# Fitting a nanobody to a charged face of Rothia ornithine cyclodeaminase

The site on Rothia ornithine cyclodeaminase posed a problem of mixed chemistry. Its strands placed arginines beside leucines and valines, and a neighboring helix carried both positive and negative charges. Covering such a surface means stripping water from charged groups, a cost that new interactions have to repay. Every structure and binding effect described here was predicted by computer, and none was measured.

The target sequence, possibly a single domain of the protein, was: MRPADALARQLEGRCAGVAIAYLEIMSARRSRQQLAQWVSADCFHRLLPFFPKNPRQVRKEMLLTLPPVLLRVRAQRVHEELYEVVALLRCADKVRVVTMQMRLIYGTWLITSIEQPQSRVDED

The binder, a 116-residue nanobody, started as: QVQLQESGGGLVQPGGSLRLSCAASGDVSSIDDVGWYRQSPGKQRELVATILSDGLTAHVYSVKGRFTISRENAKNAWYLQMNSLKPEDTGVYYCHAYLRGGRNSWGQGTQVTVSS

Here is the predicted structure of the unmutated complex.
């Protein structure tokens, strides 16, 4: 296995856990502090307005009736310091897509972007 | 080793439909997952829909049941049916294949323009 392939497998494993945590945070089932160590400071700051502060603030489309189940995670190397990662998760009868970017920052791979496109594009 | 070629793009009025096709050649047995991505002017390329090797499909919410990815195994071809098109769907649409071993392949893209 090439070193770049091994790194992709390692980053996929991390992103799978982060994607599950992200969906649970957006449904107020997990503390947002659990995400802070795995994302860049700028990414965490951009996410703060979207995190519910209590269960009453959870948008209907973000509600979880069952724990998310990982179906697939795929990392694509864009260049030596950037990966794009897509995670697909089953949430009851729906499949949700979480997209992430990982960048090498001062020797550490951090998630610098995490999005669930439906939560931003289709709000209105 | 895998070549992808998109077709079916074009100019269409709002509310119209297009069917994009992606034909694969070469080492097609190495193809695992296939997806459609789009790149709008001034934006990064974004996932639109994907179909896994076992046939499971997923679509991003912004296409709201308007787009449907499908596969024709006999032809090594994948399709994106796009209905109820909006101006914001305008962009270059790319076919992407995730290959066994962590490699990937991209098509050259096909332009979709939704304008009156």
């Amino acid at each position: 296995m090439r070193p770049a392939d091994a790194l992709a497998r390692q980053l996929e494993g991390r992103c799978a856990g982060v994607a599950i945590a992200y969906l649970e945070i957006m449904s107020a089932r997990r503390s947002r502090q659990q995400l802070a160590q795995w994302v860049s400071a700028d990414c965490f700051h951009r996410l703060l307005p979207f995190f519910p502060k209590n269960p009453r603030q959870v948008r209907k489309e973000m509600l979880l009736t069952l724990p998310p189940v990982l179906l697939r995670v795929r990392a694509q190397r864009v260049h030596e310091e950037l990966y794009e990662v897509v995670a697909l998760l089953r949430c009851a009868d729906k499949v949700r897509v979480v997209t992430m970017q990982m960048r090498l920052i001062y020797g550490t791979w951090l998630i610098t972007s995490i999005e669930q496109p439906q939560s931003r594009v289709d709000e209105d | 080793q895998v070549q992808l070629q998109e077709s079916g793009g074009g100019l269409v009025q709002p509310g119209g439909s297009l069917r994009l096709s992606c034909a694969a050649s070469g080492d097609v047995s190495s193809i695992d997952d296939v997806g459609w991505y789009r790149q709008s002017p001034g934006k990064q390329r974004e996932l639109v829909a994907t179909i896994l090797s076992d046939g499971l499909t997923a679509h991003v919410y912004s296409v709201k049941g308007r787009f449907t990815i499908s596969r024709e195994n006999a032809k090594n071809a994948w399709y994106l049916q796009m209905n109820s098109l909006k101006p914001e769907d305008t962009g270059v649409y790319y076919c992407h294949a995730y290959l066994r071993g962590g490699r990937n392949s991209w098509g050259q893209g096909t332009q979709v323009t939704v304008s009156s």

Residues are numbered sequentially along each chain, without an antibody numbering scheme. A script chose the edits, all in the binder, and each mutant was compared with the template, the best design up to that point. The starting nanobody had no reliably modelled position on the target.

## The CDR loops and the target's strands

D32N+L52H was predicted to bind worse than the start. It removed a negative charge from CDR1 and put a polar ring in place of a CDR2 leucine. Neither design docked convincingly, so contacts could not explain the difference.

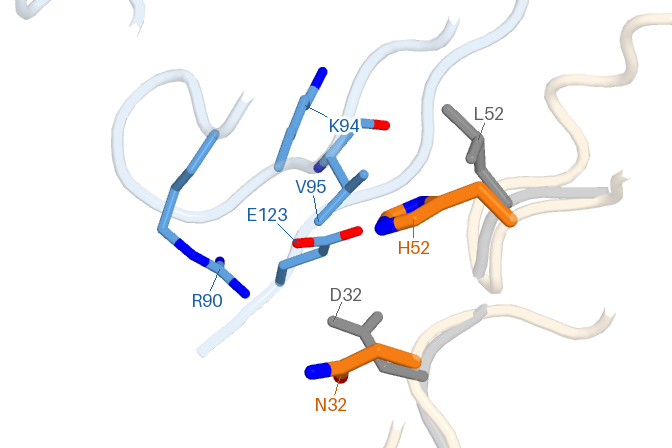
L52H+D32N near target R90, K94, V95 and E123, with the old binder laid onto the new pose; old side chains are gray, new ones orange and target residues blue. Here and below, any dashes link polar atoms that lie close in one sampled model; the discussion ignores those that don't recur across predictions.

With Y98W, in CDR3, computed binding went up. The binder now took a defined position, with its tryptophan lying against target R74 and Q76. An indole offers a broad, flat face to arginine and glutamine side chains, which may have given the loop an anchor. This mutant became the template.

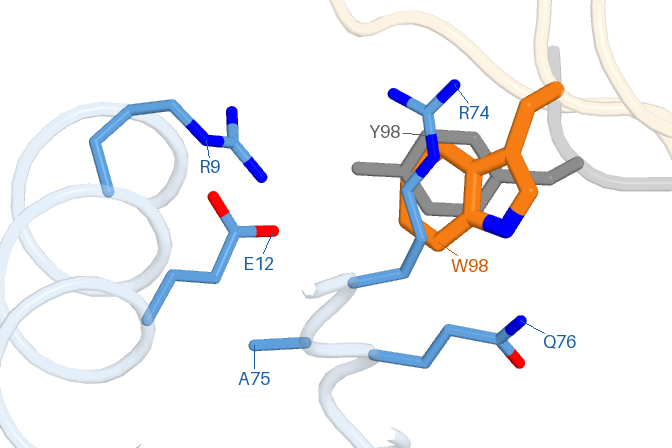
Y98W with target R9, E12, R74, A75 and Q76.

The CDR2 pair T50S+S53F was disfavored by the calculation. In the template, binder T50 rested on target L88 and binder S53 only grazed target R72; the mutant had no dependable pose. Losing the threonine methyl or adding a bulky phenyl ring could each have been responsible.

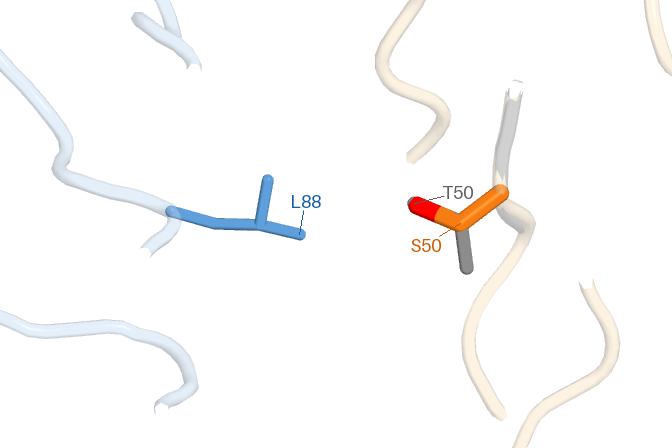
T50S beside target L88, with the mutant laid onto the template's pose.

W98H made a much poorer predicted binder. The tryptophan's packing against target R74 and Q76 gave way to an uncertain placement of the whole nanobody. Histidine is aromatic but smaller and more polar, so an aromatic ring alone did not appear to be enough.

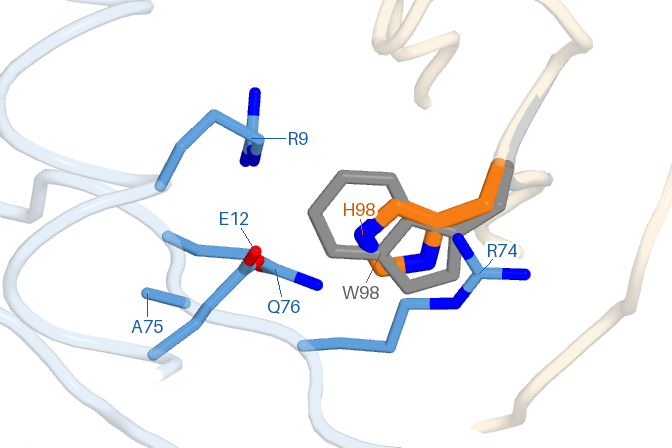
W98H, laid onto the template's pose, with target R9, E12, R74, A75 and Q76.

Computed binding fell sharply with D33H. The CDR1 aspartate had sat against target R72 and formed salt bridges with both R72 and R74, whereas the mutant found no settled pose. A mostly neutral histidine probably could not replace the carboxylate between these arginines.

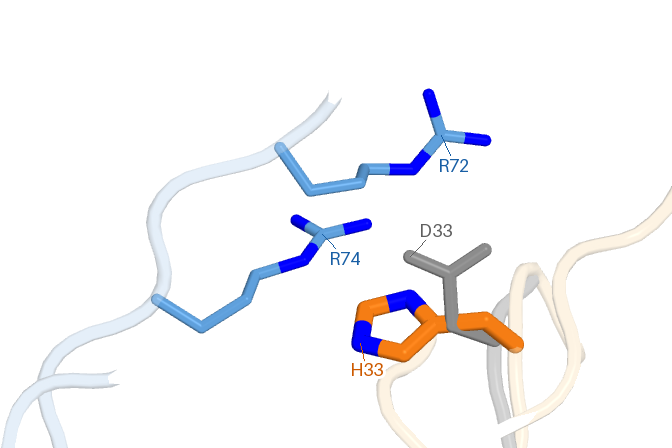
D33H near target R72 and R74, with the mutant laid onto the template's pose.

## CDR3 at the N-terminal helix, CDR2 at the nonpolar patch

G102R+N104Y was predicted to bind far better. Binder G102 had merely brushed target R9; the arginine lay along target D5 and formed a salt bridge with target E12, though it came close to the like charge of R9. Binder N104 had no lasting contact, while the tyrosine packed against target Q76 and hydrogen-bonded to the backbone of target R77. Binder W106 also gained a hydrogen bond to target Q76. The longer side chains seemed to link helix and strand, although this mutant could not divide the credit between them. Both edits entered the template.

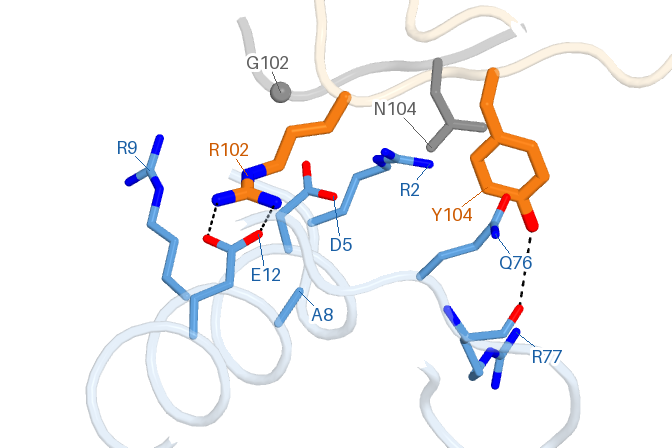
G102R+N104Y with target R2, D5, A8, R9, E12, Q76 and R77.

L56I+G101A was predicted to be helpful. In CDR2, the leucine had touched target V95, and the isoleucine leaned on target L71 instead, still in nonpolar company. In CDR3, a glancing contact between the glycine and target R2 became a hydrogen bond from the alanine's backbone. Alanine may have steadied the loop, but either edit could have supplied the gain. Both were carried forward.

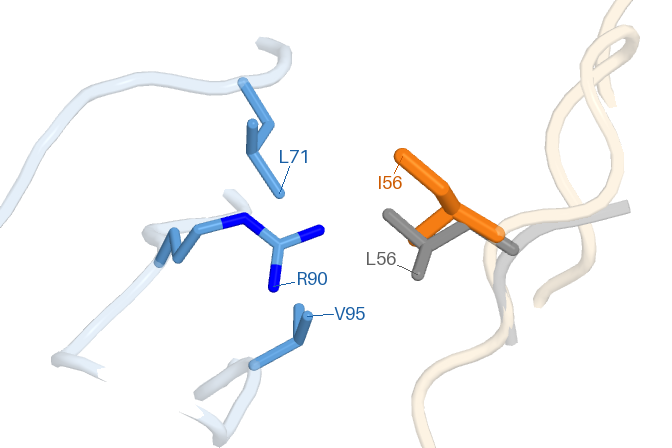
L56I with target L71, R90 and V95.

The calculation strongly disfavored L52W+Y104L. Binder L52 had fitted against target R72 and L88, and binder Y104 had engaged target Q76 and the R77 backbone; the mutant could not be placed reliably. Tryptophan may have crowded the first site, and leucine lacked the ring and hydroxyl used at the second.

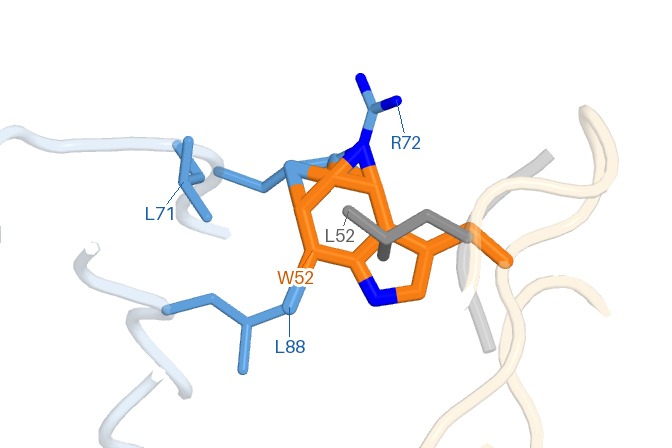
L52W with target L71, R72 and L88.

I56L+W98E+A101Q was also predicted to bind much worse. No credible pose remained to preserve binder I56 on target L71, binder W98 across target R74, A75 and Q76, or the backbone bond from binder A101 to target R2. Given the histidine result, losing the indole was a likely cause, even with an acid offered to target R74, but the other edits could have contributed.

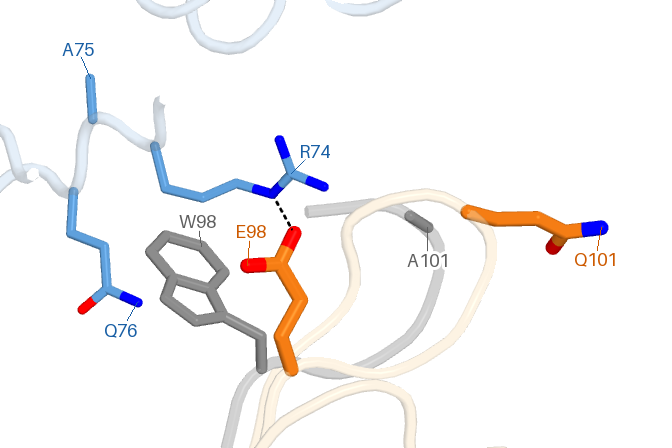
W98E+A101Q with target R74, A75 and Q76.

For D32S+I56R+A58T, computed binding went down steeply. The template had a salt bridge from binder D32 to target R74, with binder I56 on target L71 and binder A58 on target L88 and V95. The mutant's placement was unresolved. It removed an acid beside an arginine and brought charge and polarity to a greasy patch, any of which might have been costly.

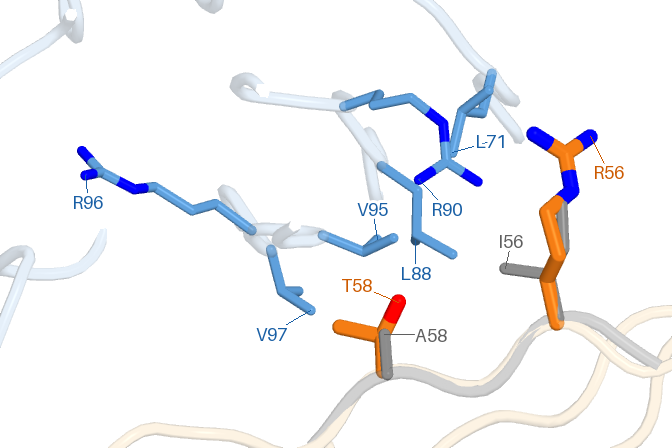
A58T+I56R, laid onto the template's pose, with target L71, L88, R90, V95, R96 and V97.

L52V+A58P was a far poorer predicted binder. The shorter valine scarcely reached target R72 and L88, where the leucine had packed. Proline kept the alanine's contacts with target L88 and V95 and added V97, and binder K64 met target D124. However, binder H96 left target Q76, and binder A101 lost its bond to target R2. These distant losses suggested that the nanobody had shifted, so new local contacts were a poor guide to the overall fit.

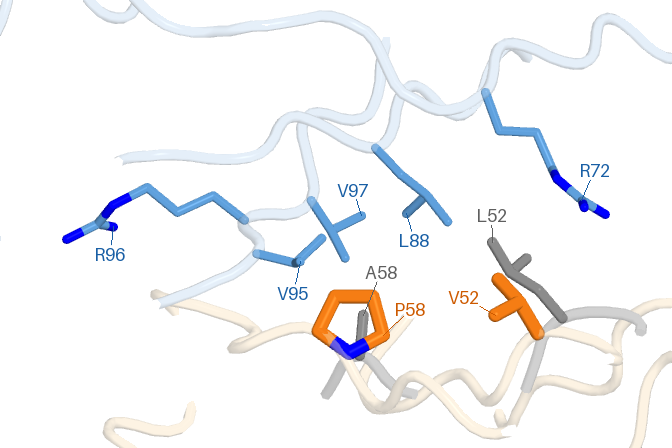
A58P+L52V with target R72, L88, V95, R96 and V97.

T50N was predicted to be very harmful. Threonine had packed against target L88, which asparagine only skimmed. A polar amide is a poor partner for leucine, and both asparagine and the earlier serine lacked threonine's branched methyl, which was probably the useful feature.

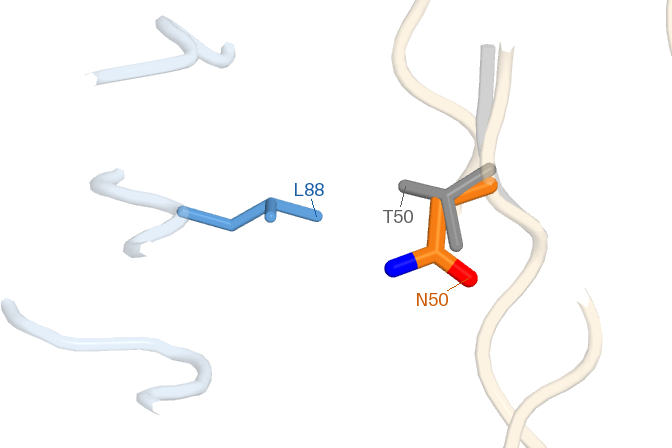
T50N beside target L88.

## Charged residues around the interface

D32E+T57E was predicted to be harmless, leaving computed binding about the same. Glutamate at binder position 32 kept the salt bridge to target R74, while position 57 remained in marginal contact with target V95. Binder W106 lost its hydrogen bond to target Q76 without evident cost. Either acid seemed acceptable at 32, and the template stayed as it was.

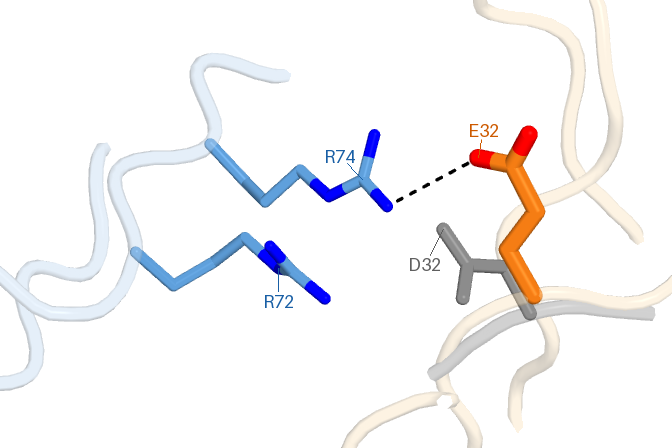
D32E with target R72 and R74.

With the reversion R102G, computed binding went down. Glycine made no steady contact where arginine had engaged target D5 and E12. The bonds from binder A101 to target R2 and binder W106 to target Q76 disappeared too, as did an unfavorable approach of binder R103 to target R2. This single edit showed that the arginine contributed in the model despite nearby target R9, perhaps partly by holding CDR3 in place.

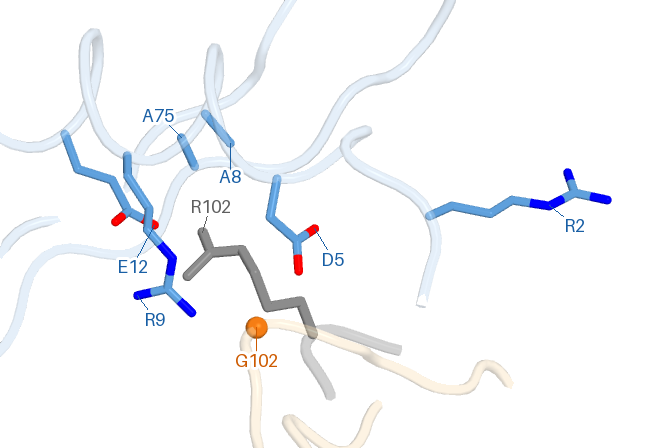
R102G with target R2, D5, A8, R9, E12 and A75.

The double reversion W98Y+R102G was predicted to bind far worse. Tyrosine still lay on target R74 and hydrogen-bonded to target E12, but it gave up the tryptophan's contacts with target A75 and Q76. Glycine just grazed target D5 and R9, and binder A101 and R103 again lost their interactions with target R2. The drop exceeded that for R102G alone, suggesting that the indole's broad coverage was worth more than the new hydrogen bond.

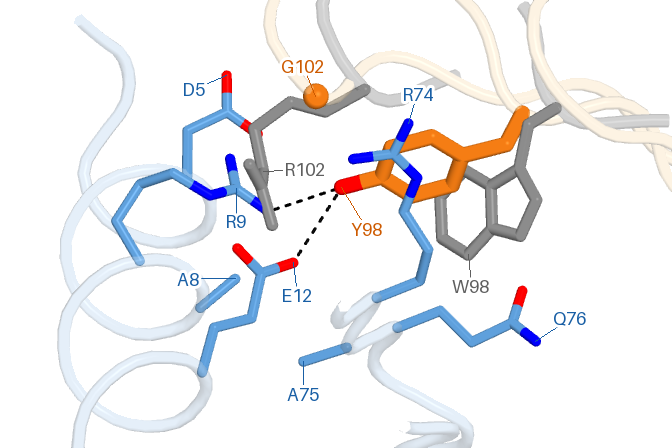
W98Y+R102G with target D5, A8, R9, E12, R74, A75 and Q76.

S53Q+T57A+R103L was favored by the calculation. Binder position 53 lost its faint contact with target R72, and position 57 still only brushed target V95. Leucine at 103 made no stable contact but removed a positive charge near target R2. Binder D32 gained a salt bridge to target R72, while binder Y104 and W106 lost their hydrogen bonds to target R77 and Q76, respectively. Reduced repulsion and the added ion pair were plausible explanations, though no edit was tested alone. All three joined the template.

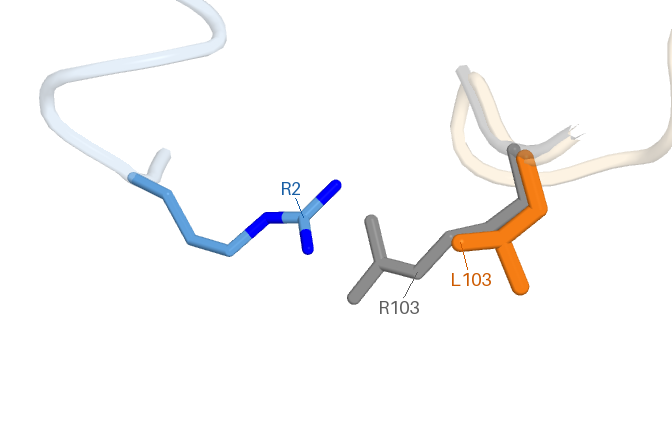
R103L near target R2.

D33W+A57M sent computed binding sharply down. Binder D33 had bridged target R72 and R74, binder A57 had hardly touched target V95, and the mutant had no trustworthy pose. As with D33H, losing the carboxylate was the likely problem, although an effect of the methionine could not be excluded.

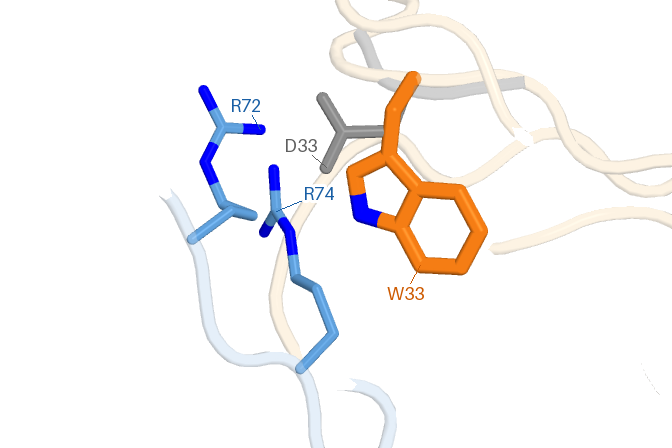
D33W near target R72 and R74, with the mutant laid onto the template's pose.

## The whole interface

The best design carried S53Q+L56I+T57A+Y98W+G101A+G102R+R103L+N104Y. It was predicted to bind far better than the start, with a confidently modelled interface.

Its sequence was: QVQLQESGGGLVQPGGSLRLSCAASGDVSSIDDVGWYRQSPGKQRELVATILQDGIAAHVYSVKGRFTISRENAKNAWYLQMNSLKPEDTGVYYCHAWLRARLYSWGQGTQVTVSS

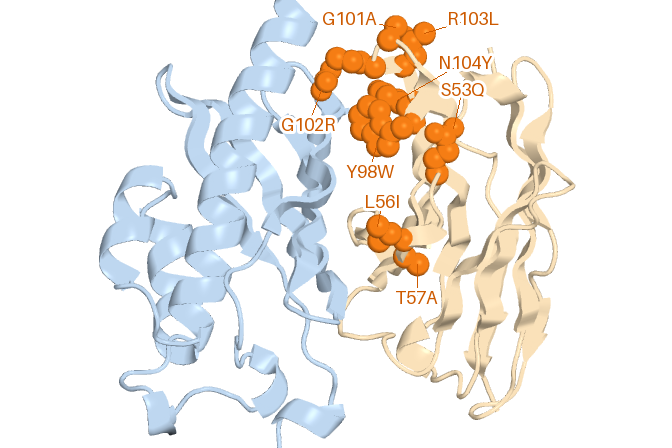
The final complex, with the target pale blue, the binder pale orange and side chains that differ from the start as orange spheres.

Framework residues also took part, though none was edited. Binder L47 packed on target V86 and T99, binder Q44 hydrogen-bonded to target Q101, and binder Y61 contacted target E61, P117 and Q118. Like charges remained close between binder E46 and target E115, and between binder K86 and target R120.

The predictions favored acids in CDR1 facing target R72 and R74: aspartate at binder position 33, and either aspartate or glutamate at 32. In CDR3, they favored tryptophan at 98 across target R74, A75 and Q76, and arginine at 102 reaching target D5 and E12. Binder Y104 on target Q76 and A101 beside target R2 belonged to the favored loop, but were never tested singly. In CDR2, the preferred set was T50, L52, I56 and A58, whose nonpolar surfaces covered target L71, L88, V95 and V97.

The calculations argued against smaller side chains at binder position 98, loss of the charge at 33 or 102, and an amide at 50. On the weaker evidence of combined edits, they also discouraged resizing binder L52, adding polar groups at 56 and 58, and keeping a positive charge at 103 beside target R2.